Researcher: The target is the Activator of Hsp90 ATPase homologue 1/2-like C-terminal domain-containing protein from Pseudomonadota.

Target sequence: MTERSVQHSTIVIERTYDASPARVFYAWSDKDALLRWINPGGTWDMAYDHFEFRVGGQDISRFGRRGGETYTNRTYYQDIVQDERIVSAGTMDRDGTRIFSGLTTVEFKPSGKGCRMVMTEQGVFLDGGDVPENHQAGWDSMLDSLGNELQRENV

Starting minibinder: DDSADESMLAWLKLNSARNKFQSIMLKLAKKNKGNKKNQKKIKKLTKEVEALFDAAEELIDELSEQ

In silico complex, binder last:
Amino acid sequence: MTERSVQHSTIVIERTYDASPARVFYAWSDKDALLRWINPGGTWDMAYDHFEFRVGGQDISRFGRRGGETYTNRTYYQDIVQDERIVSAGTMDRDGTRIFSGLTTVEFKPSGKGCRMVMTEQGVFLDGGDVPENHQAGWDSMLDSLGNELQRENV
Amino acid sequence: DDSADESMLAWLKLNSARNKFQSIMLKLAKKNKGNKKNQKKIKKLTKEVEALFDAAEELIDELSEQ
Repeated sequence: MTERSVQHSTIVIERTYDASPARVFYAWSDKDALLRWINPGGTWDMAYDHFEFRVGGQDISRFGRRGGETYTNRTYYQDIVQDERIVSAGTMDRDGTRIFSGLTTVEFKPSGKGCRMVMTEQGVFLDGGDVPENHQAGWDSMLDSLGNELQRENV
Repeated sequence: DDSADESMLAWLKLNSARNKFQSIMLKLAKKNKGNKKNQKKIKKLTKEVEALFDAAEELIDELSEQ
């Protein structure tokens, strides 16, 4: 029962972190920080083929579990306001098949000494290759991991 | 395959539990800053529990291939 389909969904996730907006923004803007929190403990075999954090820049990453499917994420930066906002268009391919496309907006707002971060992702889920529930669970997991990244001491 | 979808969700939920465990251990480490003995205990337990999460993830992968 493989049928072409498009499912639309908007995911909104809000987190308050005990770190300044600039610190949280940095974690999204730096390749090494990104790799630490999107792939805690090296659970995925993951690498960037390209990483260029600027308006008009692109990130290309590949990841997968050993012996499993290979996912390719592409991110195109549409708007960046230092320490305030990141807007990007992105795609996910699984073994060369497009399964997701979307627009992600991340806002970094002061909240006392910390940061209230709001991530809004408007996406299309193609042919059942990705589904909103799994996509939401993935983001929730990664954003919990971001909290851990922000709390780790530099020693 | 519906089985693959269920395994992916299970894997994601397990990974979320791992991240919540890490959050707790980081808070404990902060509360025990400067206590070398307690820092060693926290590190050891964290490593042991992380290994169990790794094993559980591997088992989910194995059973998903059956």

Modeller: Every structure and outcome here is a computed prediction, untested by experiment.

Researcher: The first round swaps M8→R and N19→Y in the binder's first helix. What happens?

Modeller: The pair is predicted to weaken binding. In the starting design, M8 grazes the target's Y71, while N19 hydrogen-bonds to the target's S141 and N148 and rests against S145. The variant cannot be placed reliably, so its contacts are unknown. A bulky tyrosine may not fit where the small amide did, but the arginine could also be responsible. The starting design remains our template, the best so far.

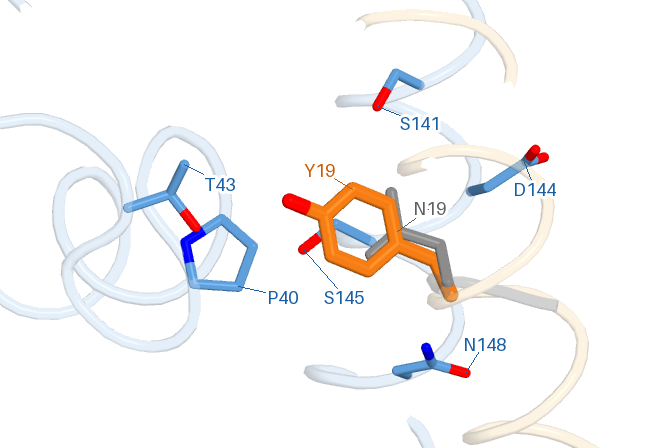
N19→Y, with the old side chain in gray, the new one in orange, and target residues including S141, S145 and N148 in blue. Only one of the repeated predictions is pictured each time, with dashes for its possible hydrogen bonds; the text counts only contacts that most of the models share.

Researcher: What about K30→N, further along that helix?

Modeller: Predicted affinity is essentially unchanged. Lysine and asparagine both only brush the target's Q151, which suggests that the length and charge matter little here. The template keeps K30.

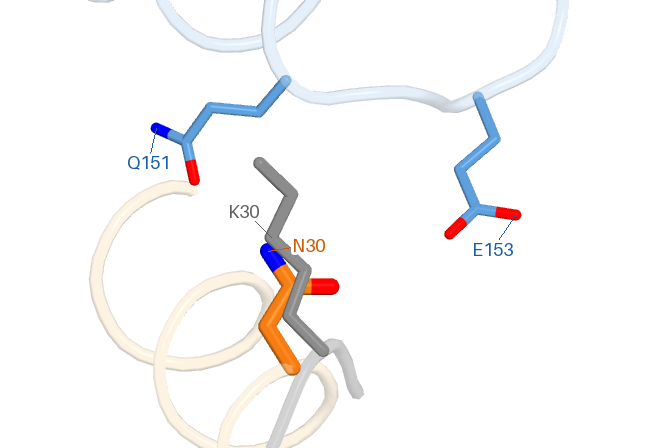
K30→N, shown with the target's Q151 and E153.

Researcher: And S16→E, in the middle of the first helix?

Modeller: That swap is expected to enhance affinity, and it enters the template. Serine skims the target's S141 and D144, and glutamate skims only S141, so its own contacts don't explain the gain. Elsewhere, the binder's R18 settles against the target's G41, and the binder's E57 meets and hydrogen-bonds to T43. Meanwhile, binder L12 leaves the target's N134 and A137, and binder K20 loses its salt bridge to D144. The binder may be shifting toward the target loop that holds G41 and T43.

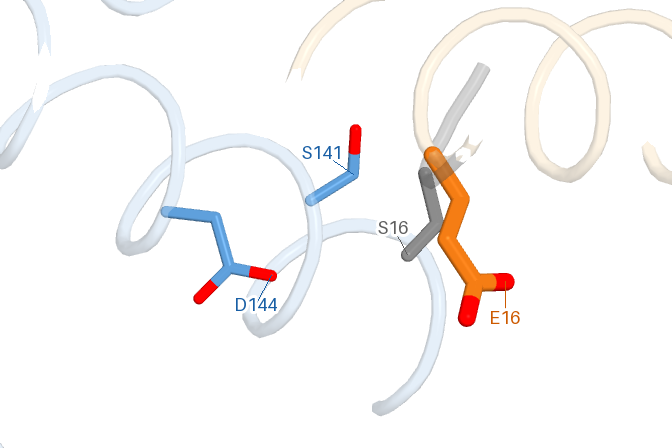
S16→E, shown with the target's S141 and D144.

Researcher: How do L12→H in the first helix and E65→K in the second fare together?

Modeller: They rank better, and both are carried forward. Leucine at this point lies against the target's G138, whereas histidine covers A137 as well. The binder also gains a backbone hydrogen bond from D5 to the target's N134, and a contact from N15 to the target's P40. Position 65 stays at the fringe of the target's R66 and G67 with either charge. A flat ring could suit the small residues of that target helix, but this round cannot assign credit to either swap.

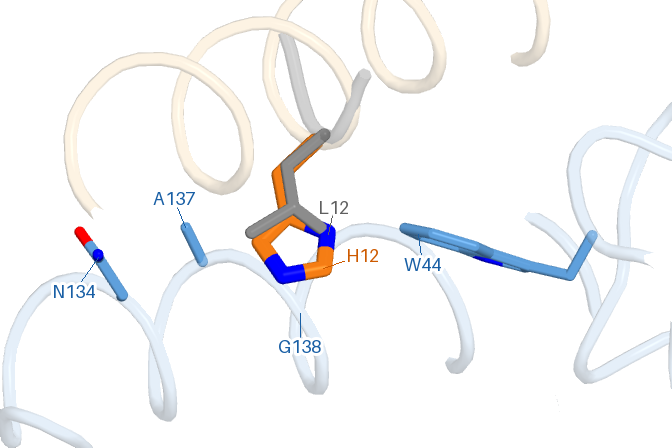
L12→H, shown with the target's W44, N134, A137 and G138.

Researcher: What does D5→L do, near the start of the first helix?

Modeller: Predicted affinity rises, so L5 joins the template. Aspartate offers a backbone hydrogen bond to the target's N134, while leucine nestles against D130, V131 and N134. The binder's M8 now reaches N134 too, and the backbone of L9 hydrogen-bonds to it. A nonpolar side chain probably suits the valine, and it removes a negative charge from the vicinity of D130.

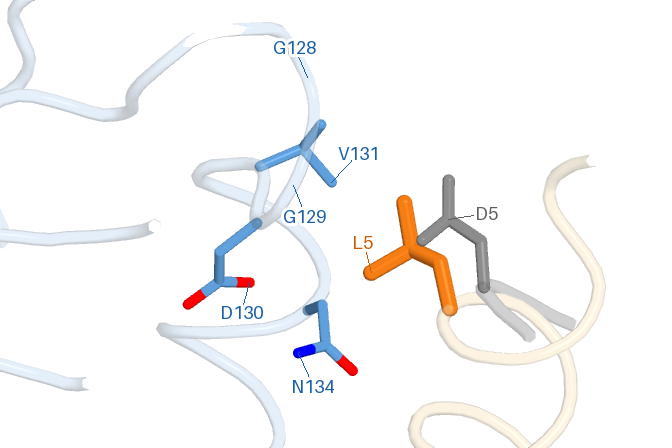
D5→L, shown with target residues G128 through V131 and N134.

Researcher: And its neighbor, with A4→Q?

Modeller: It ranks about the same. Alanine sits against the target's R94, whereas glutamine reaches E69 and hydrogen-bonds to Y71. The new bond may merely offset the lost contact and the cost of drawing an amide out of water. A4 stays.

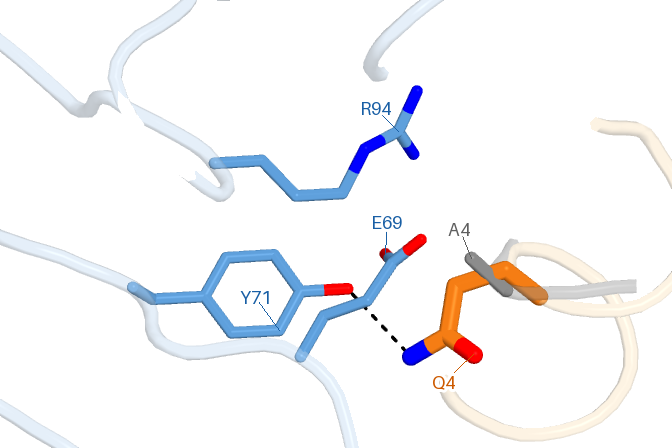
A4→Q, shown with the target's E69, Y71 and R94.

Researcher: Back at binder position 12, what comes of H12→S?

Modeller: It is predicted to weaken binding greatly. Histidine spans the target's N134, A137 and G138, but serine reaches only A137. The binder's M8 and L9 also lose their hold on N134. Alanine and glycine offer little bulk, so the binder probably has to supply it, and serine seems too small. The template retains H12.

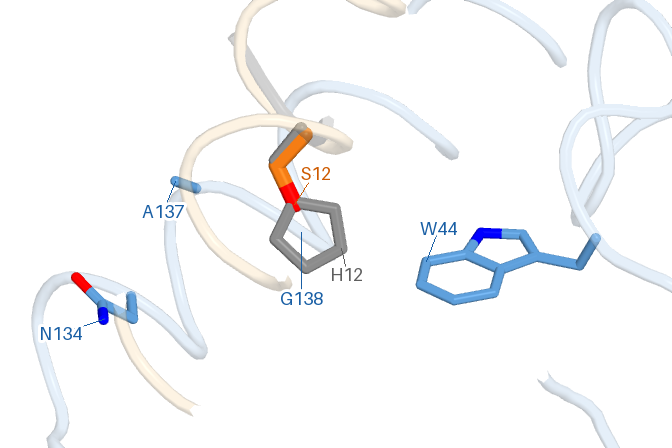
H12→S, shown with the target's W44, N134, A137 and G138.

Researcher: Does Q66→F, at the binder's C-terminus, change anything?

Modeller: The swap is computed to be neutral. Neither residue makes lasting contact with the target, so the aromatic ring has no evident partner there. Q66 remains.

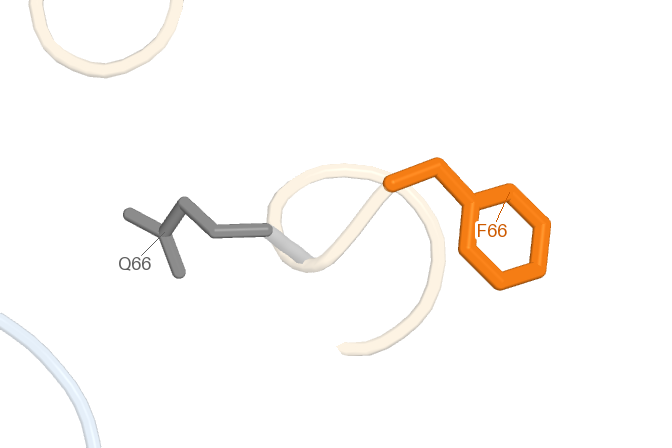
Q66→F, with the old binder laid onto the new pose and no target residue near enough to draw.

Researcher: How about W11→F, in the first helix?

Modeller: It is computed to be favorable and becomes part of the template. Tryptophan leans on the target's W44 and R65, and phenylalanine keeps those while adding T43. Either ring can pair with a tryptophan or lie along an arginine, but the smaller one may fit more closely among these loop residues.

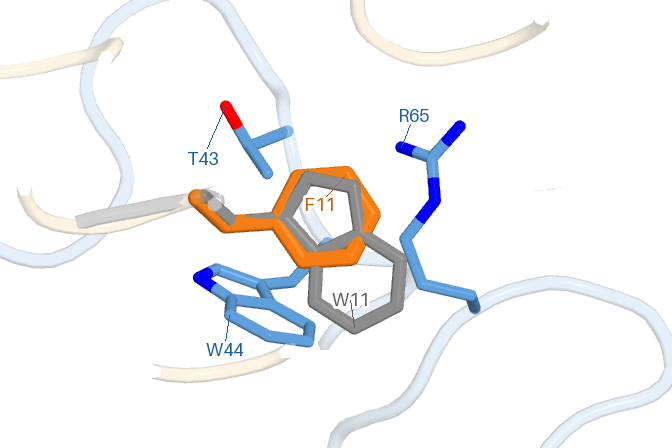
W11→F, shown with the target's T43, W44 and R65.

Researcher: What follows from N19→D on the binder?

Modeller: Predicted affinity falls sharply, and N19 stays. Aspartate preserves the contacts with the target's D144 and S145 and the backbone hydrogen bond to N148. However, it loses asparagine's hydrogen bonds to the side chain and backbone of S141. The binder's E16 now touches S141 and lies near the like-charged target D140, while binder Q22 and L26 part from R152. The likely reason is that aspartate, though similar in shape, lacks the amide's hydrogen-bond donor and puts a negative charge beside D144.

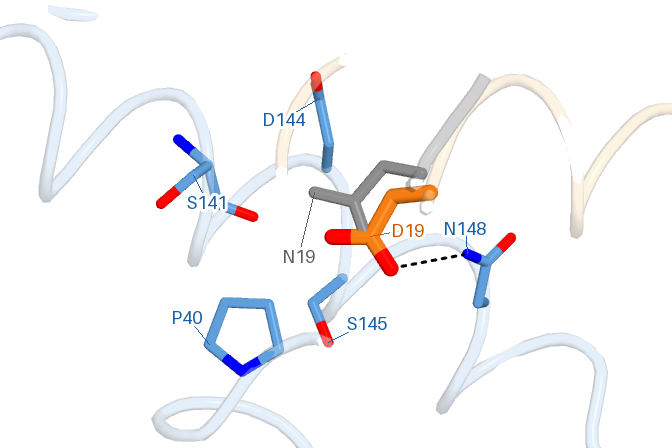
N19→D, shown with the target's P40, S141, D144, S145 and N148.

Researcher: What if H12→L restores the binder's original residue?

Modeller: Predicted affinity holds about level, so the template keeps histidine. Leucine still covers the target's A137 and G138 but not N134. Contacts with N134 rearrange: the binder's L5 now supplies the backbone hydrogen bond, L9 leans against it, and M8 lets go. Together with the serine result, this suggests that bulk matters more than the ring. It also cautions against crediting histidine alone for the earlier paired gain, although the template has changed since then.

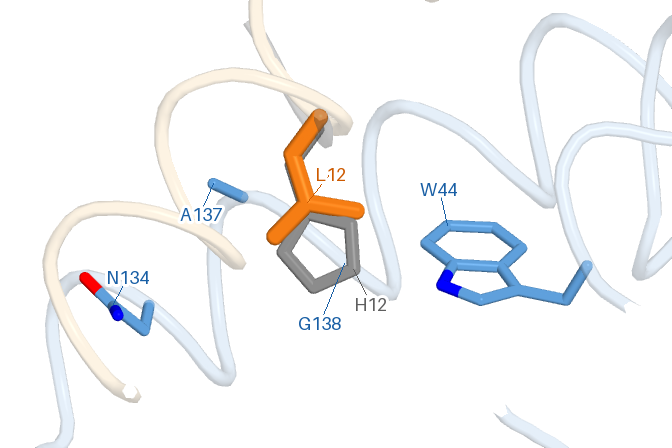
H12→L, shown with the target's W44, N134, A137 and G138.

Researcher: How do D1→H, at the binder's N-terminus, and L5→I compare?

Modeller: Together they rank level with the template and are not adopted. D1 only grazes the target's R94, and histidine finds no stable partner. Isoleucine keeps leucine's contacts with the target's V131 and N134 and adds G129 and D130. Either branched nonpolar residue seems acceptable, though the swaps are not separated.

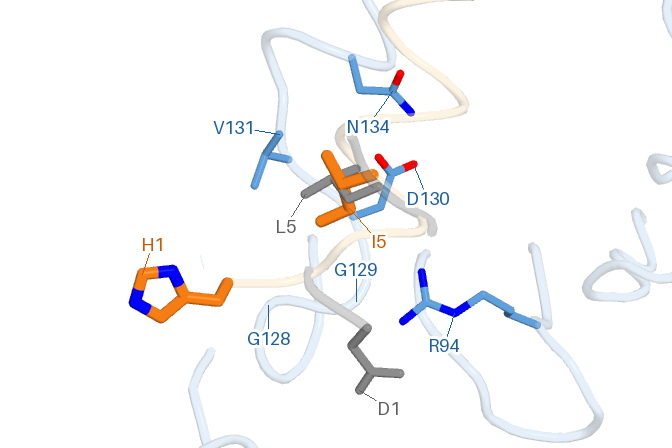
L5→I and D1→H, shown with the target's R94, G128 through V131, and N134.

Researcher: And L9→I with L26→I, both in the first helix?

Modeller: No real change in affinity is expected, and both leucines stay. At position 9, a backbone hydrogen bond to the target's N134 gives way to close contact with it. I26 touches the target's N148 and R152, as leucine does, plus Q151. The binder's H12 also hydrogen-bonds to N134, and K30 to Q151. These similar side chains appear to rearrange the interface without a net benefit.

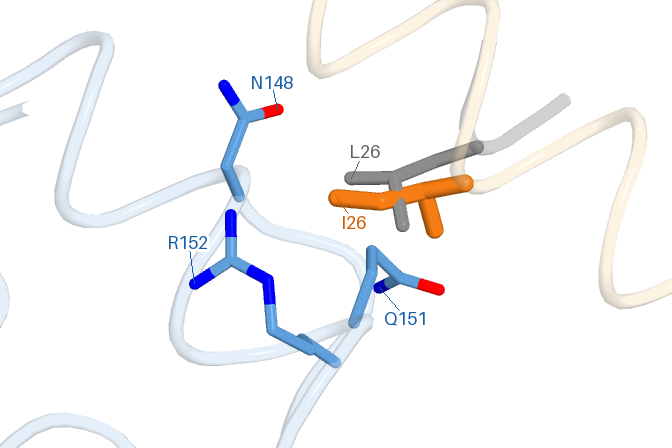
L26→I, shown with the target's N148, Q151 and R152.

Researcher: What about D2→N and L9→Q in the same helix?

Modeller: The pair is computed to make little difference, leaving the template as it is. Position 2 stays clear of the target with either residue. Glutamine rests against the target's N134 in place of leucine's backbone hydrogen bond, and the binder's K30 bonds to the target's Q151. Position 9 apparently tolerates polar as well as nonpolar side chains.

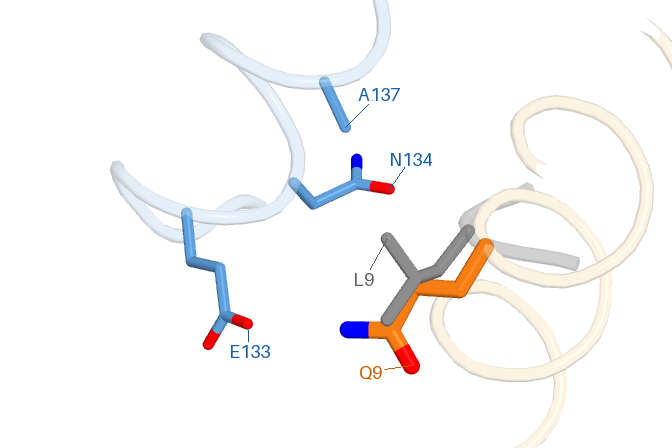
L9→Q, shown with the target's E133, N134 and A137.

Researcher: How does the binder take L5→P?

Modeller: That swap is expected to reduce affinity, so L5 is retained. Leucine's contacts with the target's V131 and N134 are replaced by a backbone hydrogen bond to N134, much as with the original aspartate. The binder's M8 and H12 lose contact with N134, L9 trades its hydrogen bond there for a simple contact, and K30 gains a bond to the target's Q151. Proline probably lacks the reach to cover V131, and it may also disturb the helix.

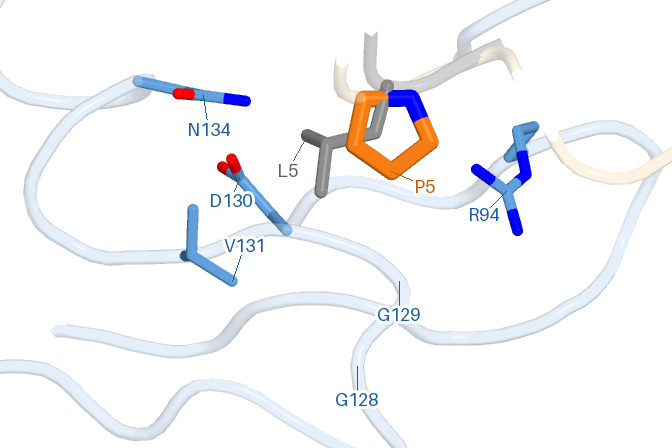
L5→P, shown with the target's R94, G128 through V131, and N134.

Researcher: What does E58→R do in the binder's second helix?

Modeller: It ranks much the same, and E58 stays. Both residues only skirt the target's R65, which may be why reversing the charge costs so little. The binder's Q22 loses its hydrogen bond to the target's R152, without an evident penalty.

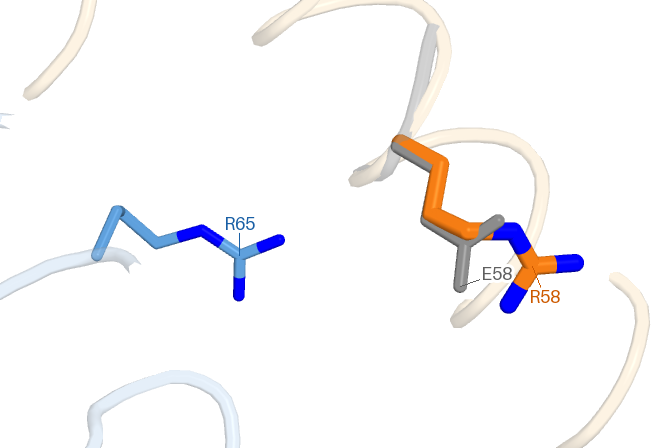
E58→R, shown with the target's R65.

Researcher: Which design comes out best overall?

Modeller: The template carrying D5→L, W11→F, L12→H, S16→E and E65→K. It ranks far better than the starting design, and its interface is predicted with confidence.

Final sequence: DDSALESMLAFHKLNEARNKFQSIMLKLAKKNKGNKKNQKKIKKLTKEVEALFDAAEELIDELSKQ

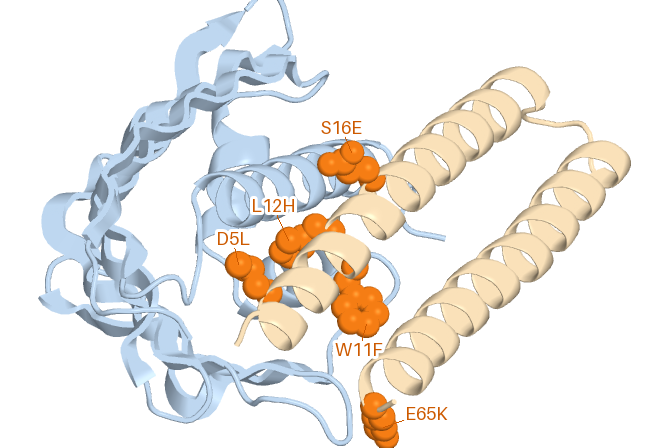
The final complex, with the target in pale blue, the binder in pale orange, and the side chains that differ from the start as orange spheres.

Researcher: So what does this target want from a binder?

Modeller: The predictions favor a first helix that combines close nonpolar contact with a well-placed amide. Binder position 5 prefers a branched nonpolar residue against the target's V131 and N134. Position 11 does better with phenylalanine than tryptophan beside the target's T43, W44 and R65. Position 12 needs bulk, histidine or leucine, over the target's A137 and G138, and position 19 favors asparagine bonded to S141. Glutamate is preferred to serine at 16, apparently for indirect reasons.

In support, the binder's M8 sits among the target's W44, F63, Y71 and N134, its N15 and R18 meet the loop from P40 to T43, and its Q22 and L26 engage R152. From the second helix, E57 and D61 form salt bridges with the target's R65, though neither is varied here.

The predictions argue against aspartate or proline at binder position 5, serine at 12, aspartate at 19, and arginine at 8 combined with tyrosine at 19. Swaps tried at the fringes, such as 30, 58 and 66, offer little predicted gain.